User: How does a small protein hold on to a site that mixes greasy side chains with polar loop backbone? My target is a heme-binding protein, and the binder is a 71-residue minibinder.

Target: MRDTKVLTLADVKKIAAAAEQEALKNNWAVSIAICDAGGHALWMQRMDGAPLMSAQVAPAKAHTCVLGGGKPSKVFEDMVNNGRFAALSMPITPLEGGEPIVVDGQVIGAVGVSGVKAPEDAQIARAGIAAL

Starting design: GDVYDYDLDYDFWAAFQRLKALYREYLKKDGGNDPEFDELARQFLKAFNNGDEEEVEELLEAMEELLAELQ

Predicted complex (target, then binder):
Amino acid sequence: MRDTKVLTLADVKKIAAAAEQEALKNNWAVSIAICDAGGHALWMQRMDGAPLMSAQVAPAKAHTCVLGGGKPSKVFEDMVNNGRFAALSMPITPLEGGEPIVVDGQVIGAVGVSGVKAPEDAQIARAGIAAL
Amino acid sequence: GDVYDYDLDYDFWAAFQRLKALYREYLKKDGGNDPEFDELARQFLKAFNNGDEEEVEELLEAMEELLAELQ
């Protein structure tokens, strides 16, 4: 058995606040979702002006990171765009904007962002994680 | 905004979920070995990235029809 860290609500609030500030700094309106290592919800917010769909897509991107072994969701998007269409059948959402939370080489959760362009979604997620 | 703005937001997320469901069924039927089906999926991803609602919907319908013919 191996020791691992678990995100607290205090950690989650730091991540969410930093992600929101990155979005606000750029005048972007997005949904921000954070999940634990099992892909279960720890945080969901939809900023005013974010598309309704972003509230479904953001948690799907976060979930993809932990199911996919701690990879950014962009890795799976690249697989599909490079012709690995069978990846579409996987229980994952291959859309950039999900970033894993890795501590001491272990995936302890993920952040998913949706509402602006895919690289911008990922930028917001990374800004949140950097505040941890 | 008028009525068409309110009623015309195409649900690209639902379209993407339909594609995923179609691919799961496709892999069951022909083991994923139909080049025509794979080419339609490639065209879908291009149309999806361009935000082309009409083409996305046409491609989904074409994929559904082809899938119904596969063994």
């Amino acid at each position: 058995m191996r020791d691992t860290k678990v995100l607290t609500l205090a950690d989650v609030k730091k991540i969410a606040a930093a992600a929101e500030q990155e979005a606000l700094k750029n005048n972007w309106a997005v949904s921000i979702a954070i999940c634990d290592a099992g892909g279960h919800a720890l945080w969901m917010q939809r900023m005013d002006g974010a598309p309704l769909m972003s509230a479904q897509v953001a948690p799907a991107k976060a979930h993809t990171c932990v199911l996919g072994g701690g990879k950014p969701s962009k890795v799976f998007e690249d697989m599909v765009n490079n012709g690995r269409f069978a990846a579409l059948s996987m229980p994952i959402t291959p859309l950039e904007g999900g970033e894993p939370i890795v501590v001491d080489g272990q995936v302890i959760g993920a952040v998913g962002v949706s509402g602006v362009k895919a690289p911008e979604d990922a930028q917001i997620a990374r800004a949140g994680i950097a505040a941890l | 905004g008028d009525v068409y703005d309110y009623d015309l937001d195409y649900d690209f997320w639902a379209a993407f979920q339909r594609l995923k469901a179609l691919y799961r069924e496709y892999l069951k039927k022909d083991g994923g070995n139909d080049p025509e089906f794979d080419e339609l999926a490639r065209q879908f991803l291009k149309a999806f990235n361009n935000g082309d609602e009409e083409e996305v919907e046409e491609l989904l319908e074409a994929m559904e029809e082809l899938l119904a013919e596969l063994q």

Expert: It has to cover the nonpolar groups while offering hydrogen bonds to any polar groups it shields from water. Every structure and binding outcome here comes from computed models of the complex, not from measurement.

On the binder's first helix, W13 lies against target M53, V57, A60, T93 and L95 and hydrogen bonds to Q56. Binder F16, L19 and Y23 gather around target L88, while binder K20 bonds to the backbone nearby. From the second helix, binder D38, R42 and L45 meet target F85.

User: Is predicted binding lower or higher after F16->I/Y23->L/R42->V?

Expert: Much lower, so the starting design stays. Binder F16 rests on target L88, P94 and L95, binder Y23 on target F85, A86 and L88, and binder R42 on target F85. The variant cannot be placed reliably. Smaller side chains may leave this patch poorly covered, though no single mutation can be blamed.

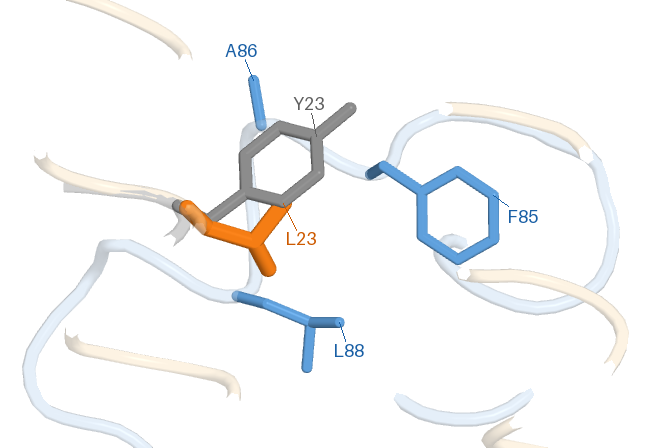
Binder Y23->L beside target F85, A86 and L88, with the old side chain gray, the new one orange and target residues blue. Here and below, any dashes link polar atoms that lie close in one sampled model; only those that persist from model to model count as bonds in the text.

User: Up, down, or flat: modelled binding after L8->D/N33->R?

Expert: Up, and this becomes the best design so far. Both positions lie in binder loops and start without a lasting target contact. The new D8 just grazes target P51 and L52, and binder R33 finds no partner, so the contacts do not explain the gain.

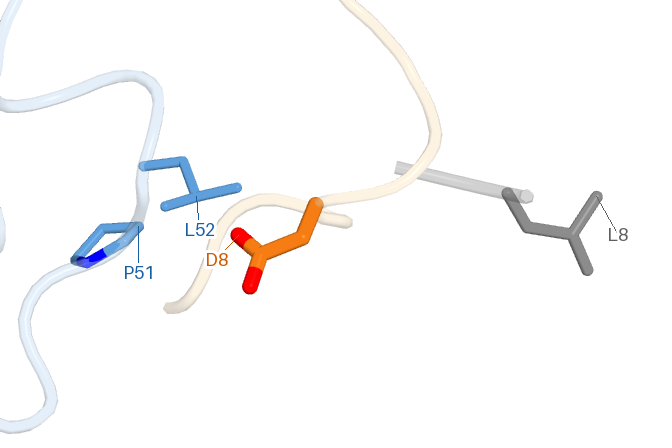
Binder L8->D near target P51 and L52, with the old binder laid onto the new pose.

User: Is V3->P/K20->Q/A41->V expected to weaken or strengthen the binder's grip?

Expert: It greatly strengthens the predicted grip, and all three mutations carry forward. Binder K20 hydrogen bonds to the backbone of target L88, M90 and I92; Q20 keeps the L88 and I92 bonds. Binder V41 meets target F85 as alanine does, and binder loop position 3 stays out of contact. Binder R24 also gains bonds to the backbone of target S89 and M90.

Neutral glutamine may be easier to bury than lysine, valine may cover the ring better, and proline may stiffen the loop, but this round cannot separate them.

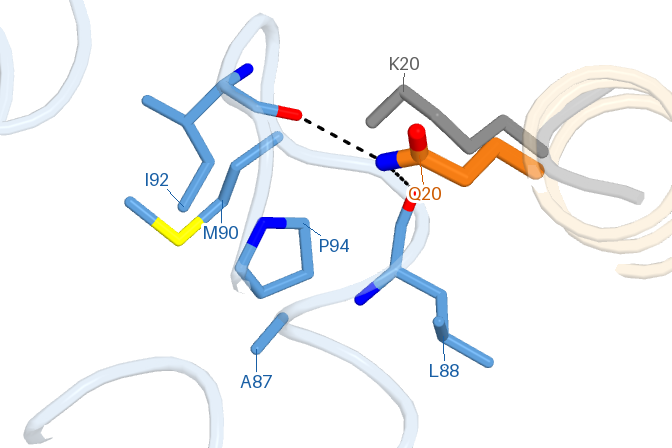
Binder K20->Q with target A87, L88, M90, I92 and P94.

User: Does G1->Y/Q20->F/R42->V strengthen or weaken the modelled complex?

Expert: It weakens it severely and is dropped. Beforehand, binder G1 only brushes target E77, binder Q20 bonds to the target backbone, and binder R42 leans on target F85. No trustworthy arrangement emerges afterward. Phenylalanine cannot make glutamine's side-chain hydrogen bonds, a plausible cause, although R42->V also features in the earlier loss.

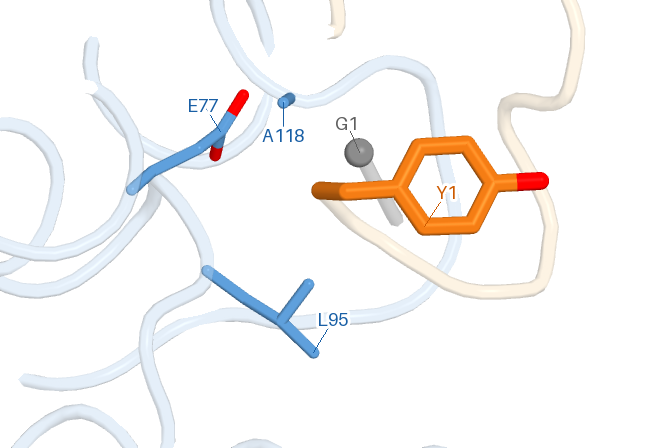
Binder G1->Y with target E77, L95 and A118.

User: What's D2->E/D5->N/N49->F likely to do to binding?

Expert: Likely nothing, by the prediction, so the best design so far stands. Binder position 2 loses its salt bridge to target K61, but also leaves the like-charged target D121. Binder position 5 loses faint contacts. On the second helix, binder F49 trades asparagine's hydrogen bond to target N81 for packing against target E77 and L95. Losses and gains may cancel.

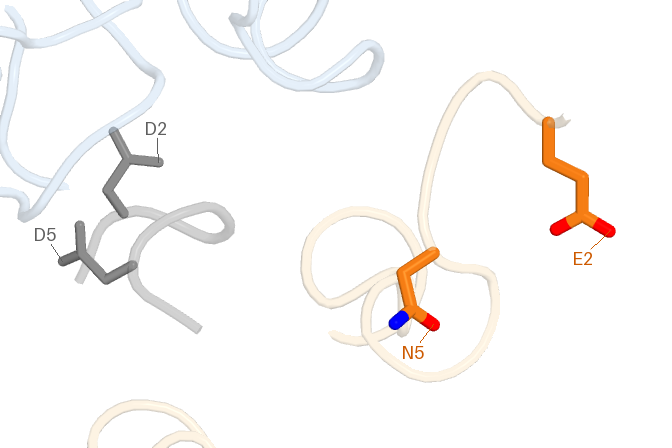
Binder D2->E/D5->N, with the old binder laid onto the new pose and no target residue close enough to draw.

User: Is D5->W/Q20->W/R24->Y an upgrade over the best design so far?

Expert: No, it is a large predicted downgrade and is discarded. Binder D5 only skims the target, but binder Q20 and R24 both hydrogen bond to the target backbone between L88 and I92. The aromatic replacements yield no dependable complex. Bulky rings probably suit that stretch less well than slender, flexible donors.

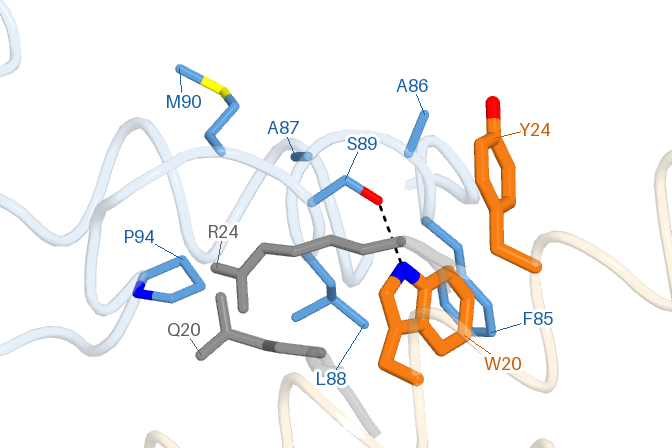
Binder Q20->W/R24->Y with target F85, A86, A87, L88, S89, M90 and P94.

User: Is predicted binding lower or higher after D11->T/R42->N?

Expert: Lower, so neither is kept. Binder T11 loses a faint loop contact with target M53, and binder N42 hardly reaches target F85, perhaps because it lacks arginine's long hydrocarbon stem. Binder Y10 picks up target M53, but binder W13 loses its bond to target Q56 and its contact with A60, which may also matter.

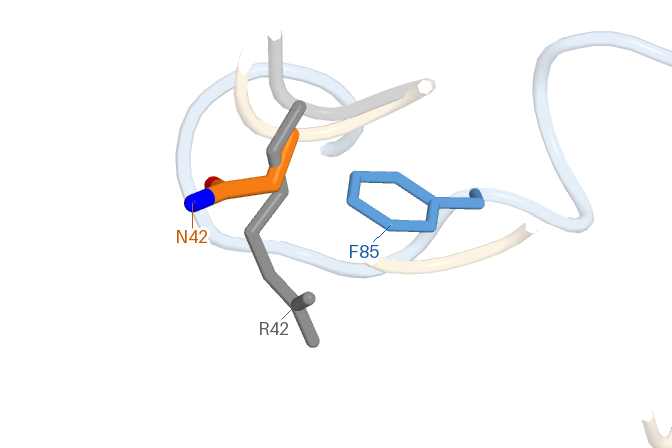
Binder R42->N beside target F85.

User: Up, down, or flat: computed binding after Y23->W/R42->I?

Expert: Far down, and the pair is set aside. Both original binder residues touch target F85, with Y23 also reaching target L88. The variant's placement is too uncertain to read contacts from. A larger ring and a branched side chain may fit poorly around target F85, even though both are hydrophobic.

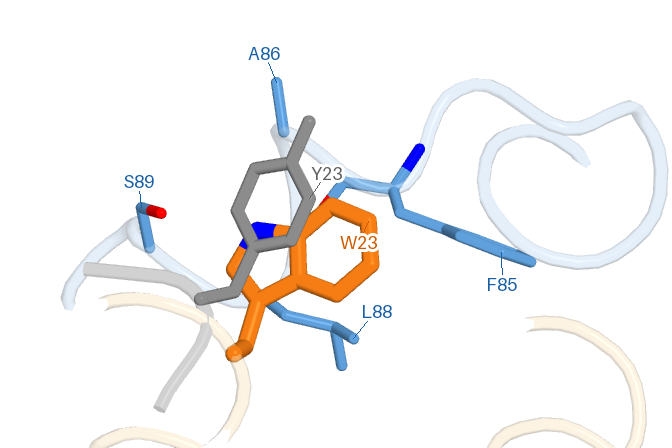
Binder Y23->W with target F85, A86, L88 and S89.

User: Does F16->L/D38->E weaken or strengthen the expected grip?

Expert: It strengthens it, giving a new best design so far. Binder L16 keeps phenylalanine's contact with target L95 while giving up L88 and P94. Binder D38 by now scarcely reaches target F85, whereas E38 settles against it. The extra methylene may supply the reach, but either mutation could be responsible for the gain.

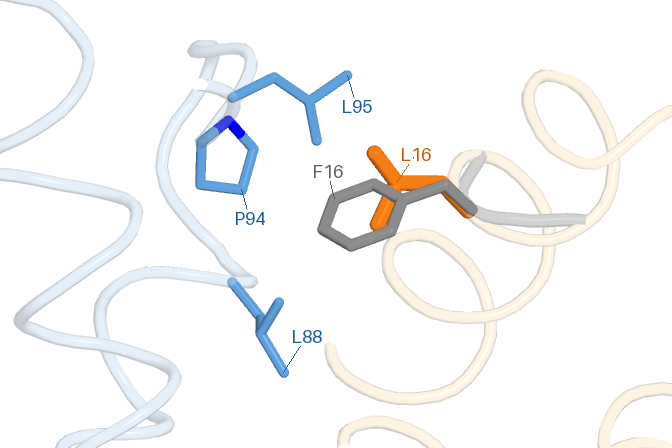
Binder F16->L with target L88, P94 and L95.

User: Does E25->L/D30->A strengthen or weaken the predicted complex?

Expert: It does neither, and is not adopted. Binder position 25, on the first helix, and position 30, in a loop, have no persistent target contact before or after. Binder Y23 gains target A86 and binder D5 loses target K117, with no evident net effect.

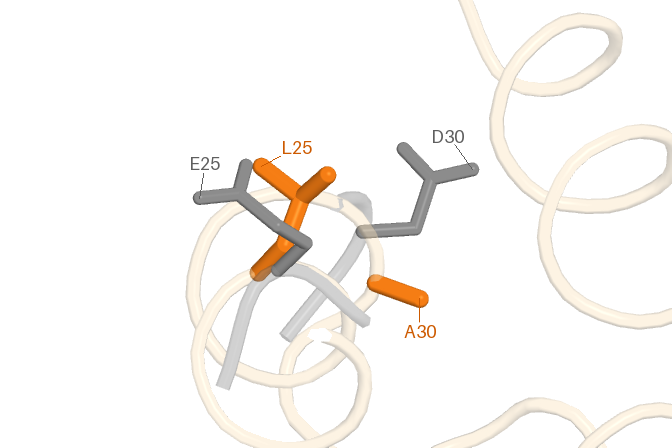
Binder E25->L/D30->A, with no target residue close enough to draw.

User: What's Y23->V/L45->F likely to do to binding?

Expert: Likely diminish it, according to the model, so it is left behind. Binder V23 keeps target L88, and binder F45 keeps target V80 and adds L88, but both positions let go of target F85. Binder N49 also loses its bond to target N81. Uncovering the F85 ring is a reasonable explanation, and a new contact between binder L27 and target A86 apparently cannot compensate.

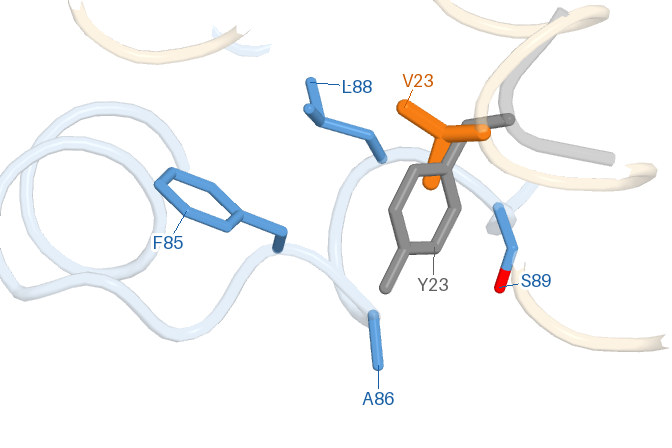
Binder Y23->V with target F85, A86, L88 and S89.

User: Is L19->F/R24->A/F48->Y an upgrade for binding?

Expert: No, it is a steep predicted downgrade, with no credible bound position, and is dropped. Alanine cannot make binder R24's bonds to the backbone of target S89 and M90. Binder F19 might also crowd target L88, where leucine fits, and binder Y48 adds a hydroxyl to a ring that lies against nonpolar target L95. Any of these could contribute.

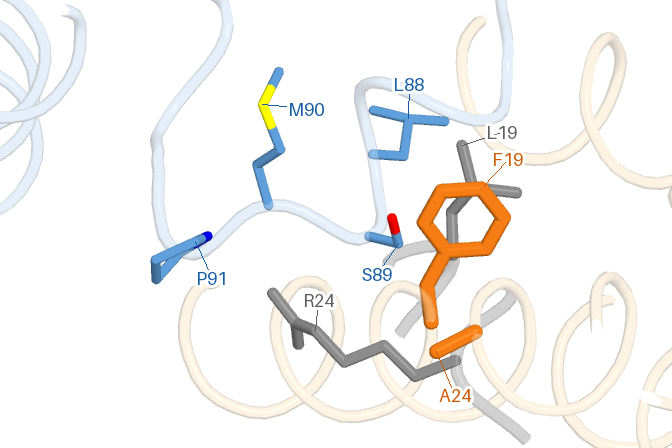
Binder R24->A/L19->F with target L88, S89, M90 and P91.

User: Is modelled binding lower or higher after Y4->E/Y23->A/N49->K?

Expert: Lower, so the best design so far holds. Binder E4 loses light contacts with target P51 and G115, binder A23 keeps target L88 but loses F85, and binder K49 gives up the bond to target N81. Binder F48 also leaves target L95, while binder L27 gains target A86. The resemblance to the Y23->V round suggests that the contacts with target F85 and N81 matter, without isolating either.

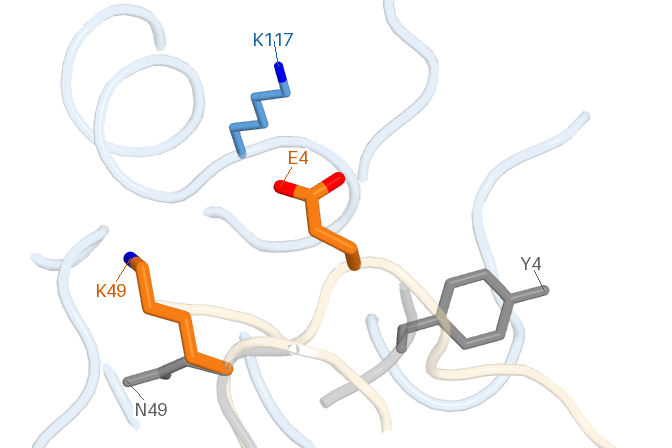
Binder Y4->E/N49->K with target K117, the old binder laid onto the new pose.

User: Up, down, or flat: predicted binding after D2->G/L27->T/F48->L?

Expert: Sharply down, and nothing carries forward. Binder G2 loses aspartate's salt bridge to target K61, hydrogen bond to S114 and contact with A118. Binder T27 loses a glancing touch on target S89, binder L48 falls short of target L95, and binder N49's bond to target N81 goes too. Since the D2->E round sheds the salt bridge without a net penalty, shortening binder F48 is a suspect, though an unproven one.

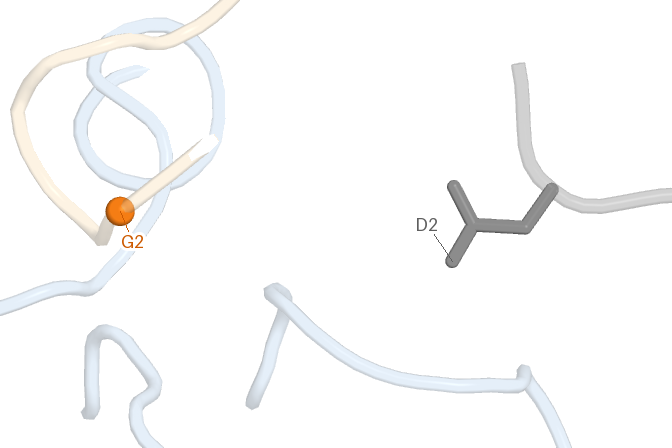
Binder D2->G, with the old binder laid onto the new pose and no target residue close enough to draw.

User: Does G1->S/Q20->K weaken or strengthen the grip?

Expert: Neither; the predicted grip is essentially unchanged, so binder G1 and Q20 stay. Binder S1 turns a faint contact with target E77 into a hydrogen bond, and binder K20 adds target M90 to the L88 and I92 backbone bonds. Meanwhile binder D2 loses target K61, S114 and A118. Either donor seems workable at position 20, which cautions against crediting glutamine alone for the earlier large gain.

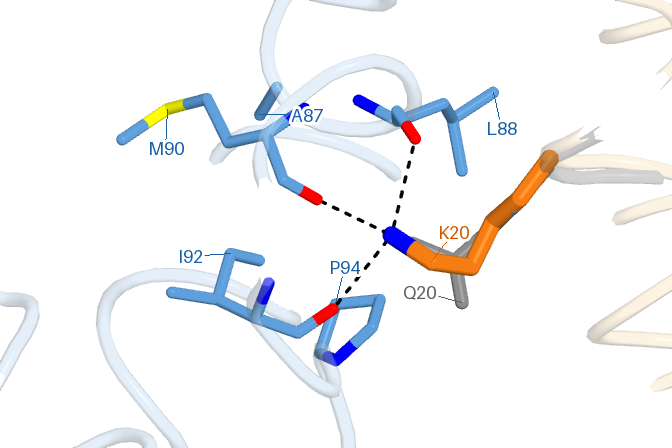
Binder Q20->K with target A87, L88, M90, I92 and P94.

User: Does R24->L/V41->N strengthen or weaken the computed complex?

Expert: It weakens it greatly, leaving no convincing bound arrangement, and is rejected. Leucine cannot replace binder R24's bonds to the backbone of target S89 and M90, and asparagine puts a polar amide where binder V41 meets target F85. Both look like chemical mismatches, but their shares are unknown.

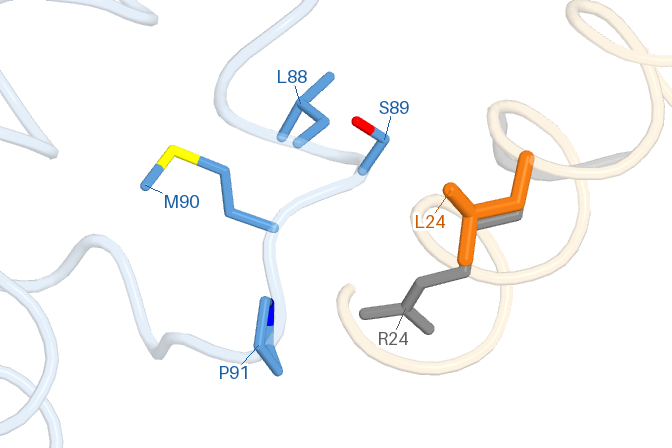
Binder R24->L with target L88, S89, M90 and P91, the variant laid onto the earlier design's pose.

User: Which design comes out best overall?

Expert: The one carrying V3->P/L8->D/F16->L/K20->Q/N33->R/D38->E/A41->V. It is predicted to bind far better than the start, and its interface is modelled with confidence.

Final design: GDPYDYDDDYDFWAALQRLQALYREYLKKDGGRDPEFEELVRQFLKAFNNGDEEEVEELLEAMEELLAELQ

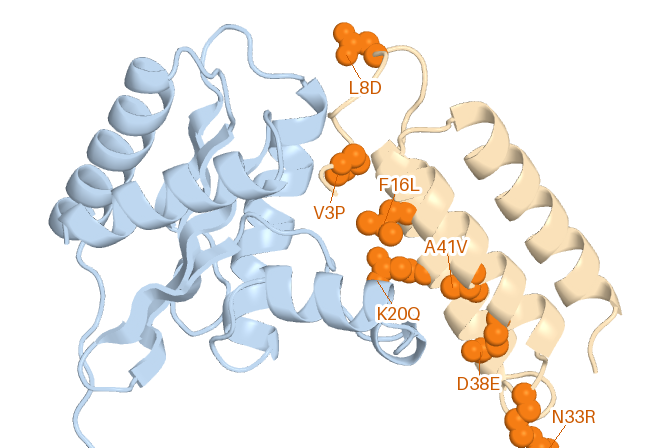
The whole final complex, with the target pale blue, the binder pale orange and side chains that differ from the start as orange spheres.

User: What does this target want from a binder?

Expert: The predictions favor well-fitted nonpolar cover. Binder Y23, E38, V41, R42 and L45 surround target F85, the charged ones presumably using their hydrocarbon stems. Binder L19 and Y23 cover target L88, and binder L16 and F48 cover target L95. Binder W13, never mutated, supplies a large ring against target M53, V57, A60 and T93 and a bond to Q56.

They also favor flexible hydrogen-bond donors facing the target backbone from L88 to I92: glutamine or lysine at binder position 20, and arginine at 24. The polar links from binder D2 to target K61 and from binder N49 to target N81 seem exchangeable when other contacts replace them.

The models disfavor designs with aromatics at binder position 20, replacements for Y23 or R24, shorter side chains at 42, a polar residue at 41, or leucine or tyrosine at 48. Each of those mutations comes with others, so these warnings are patterns across rounds rather than isolated effects.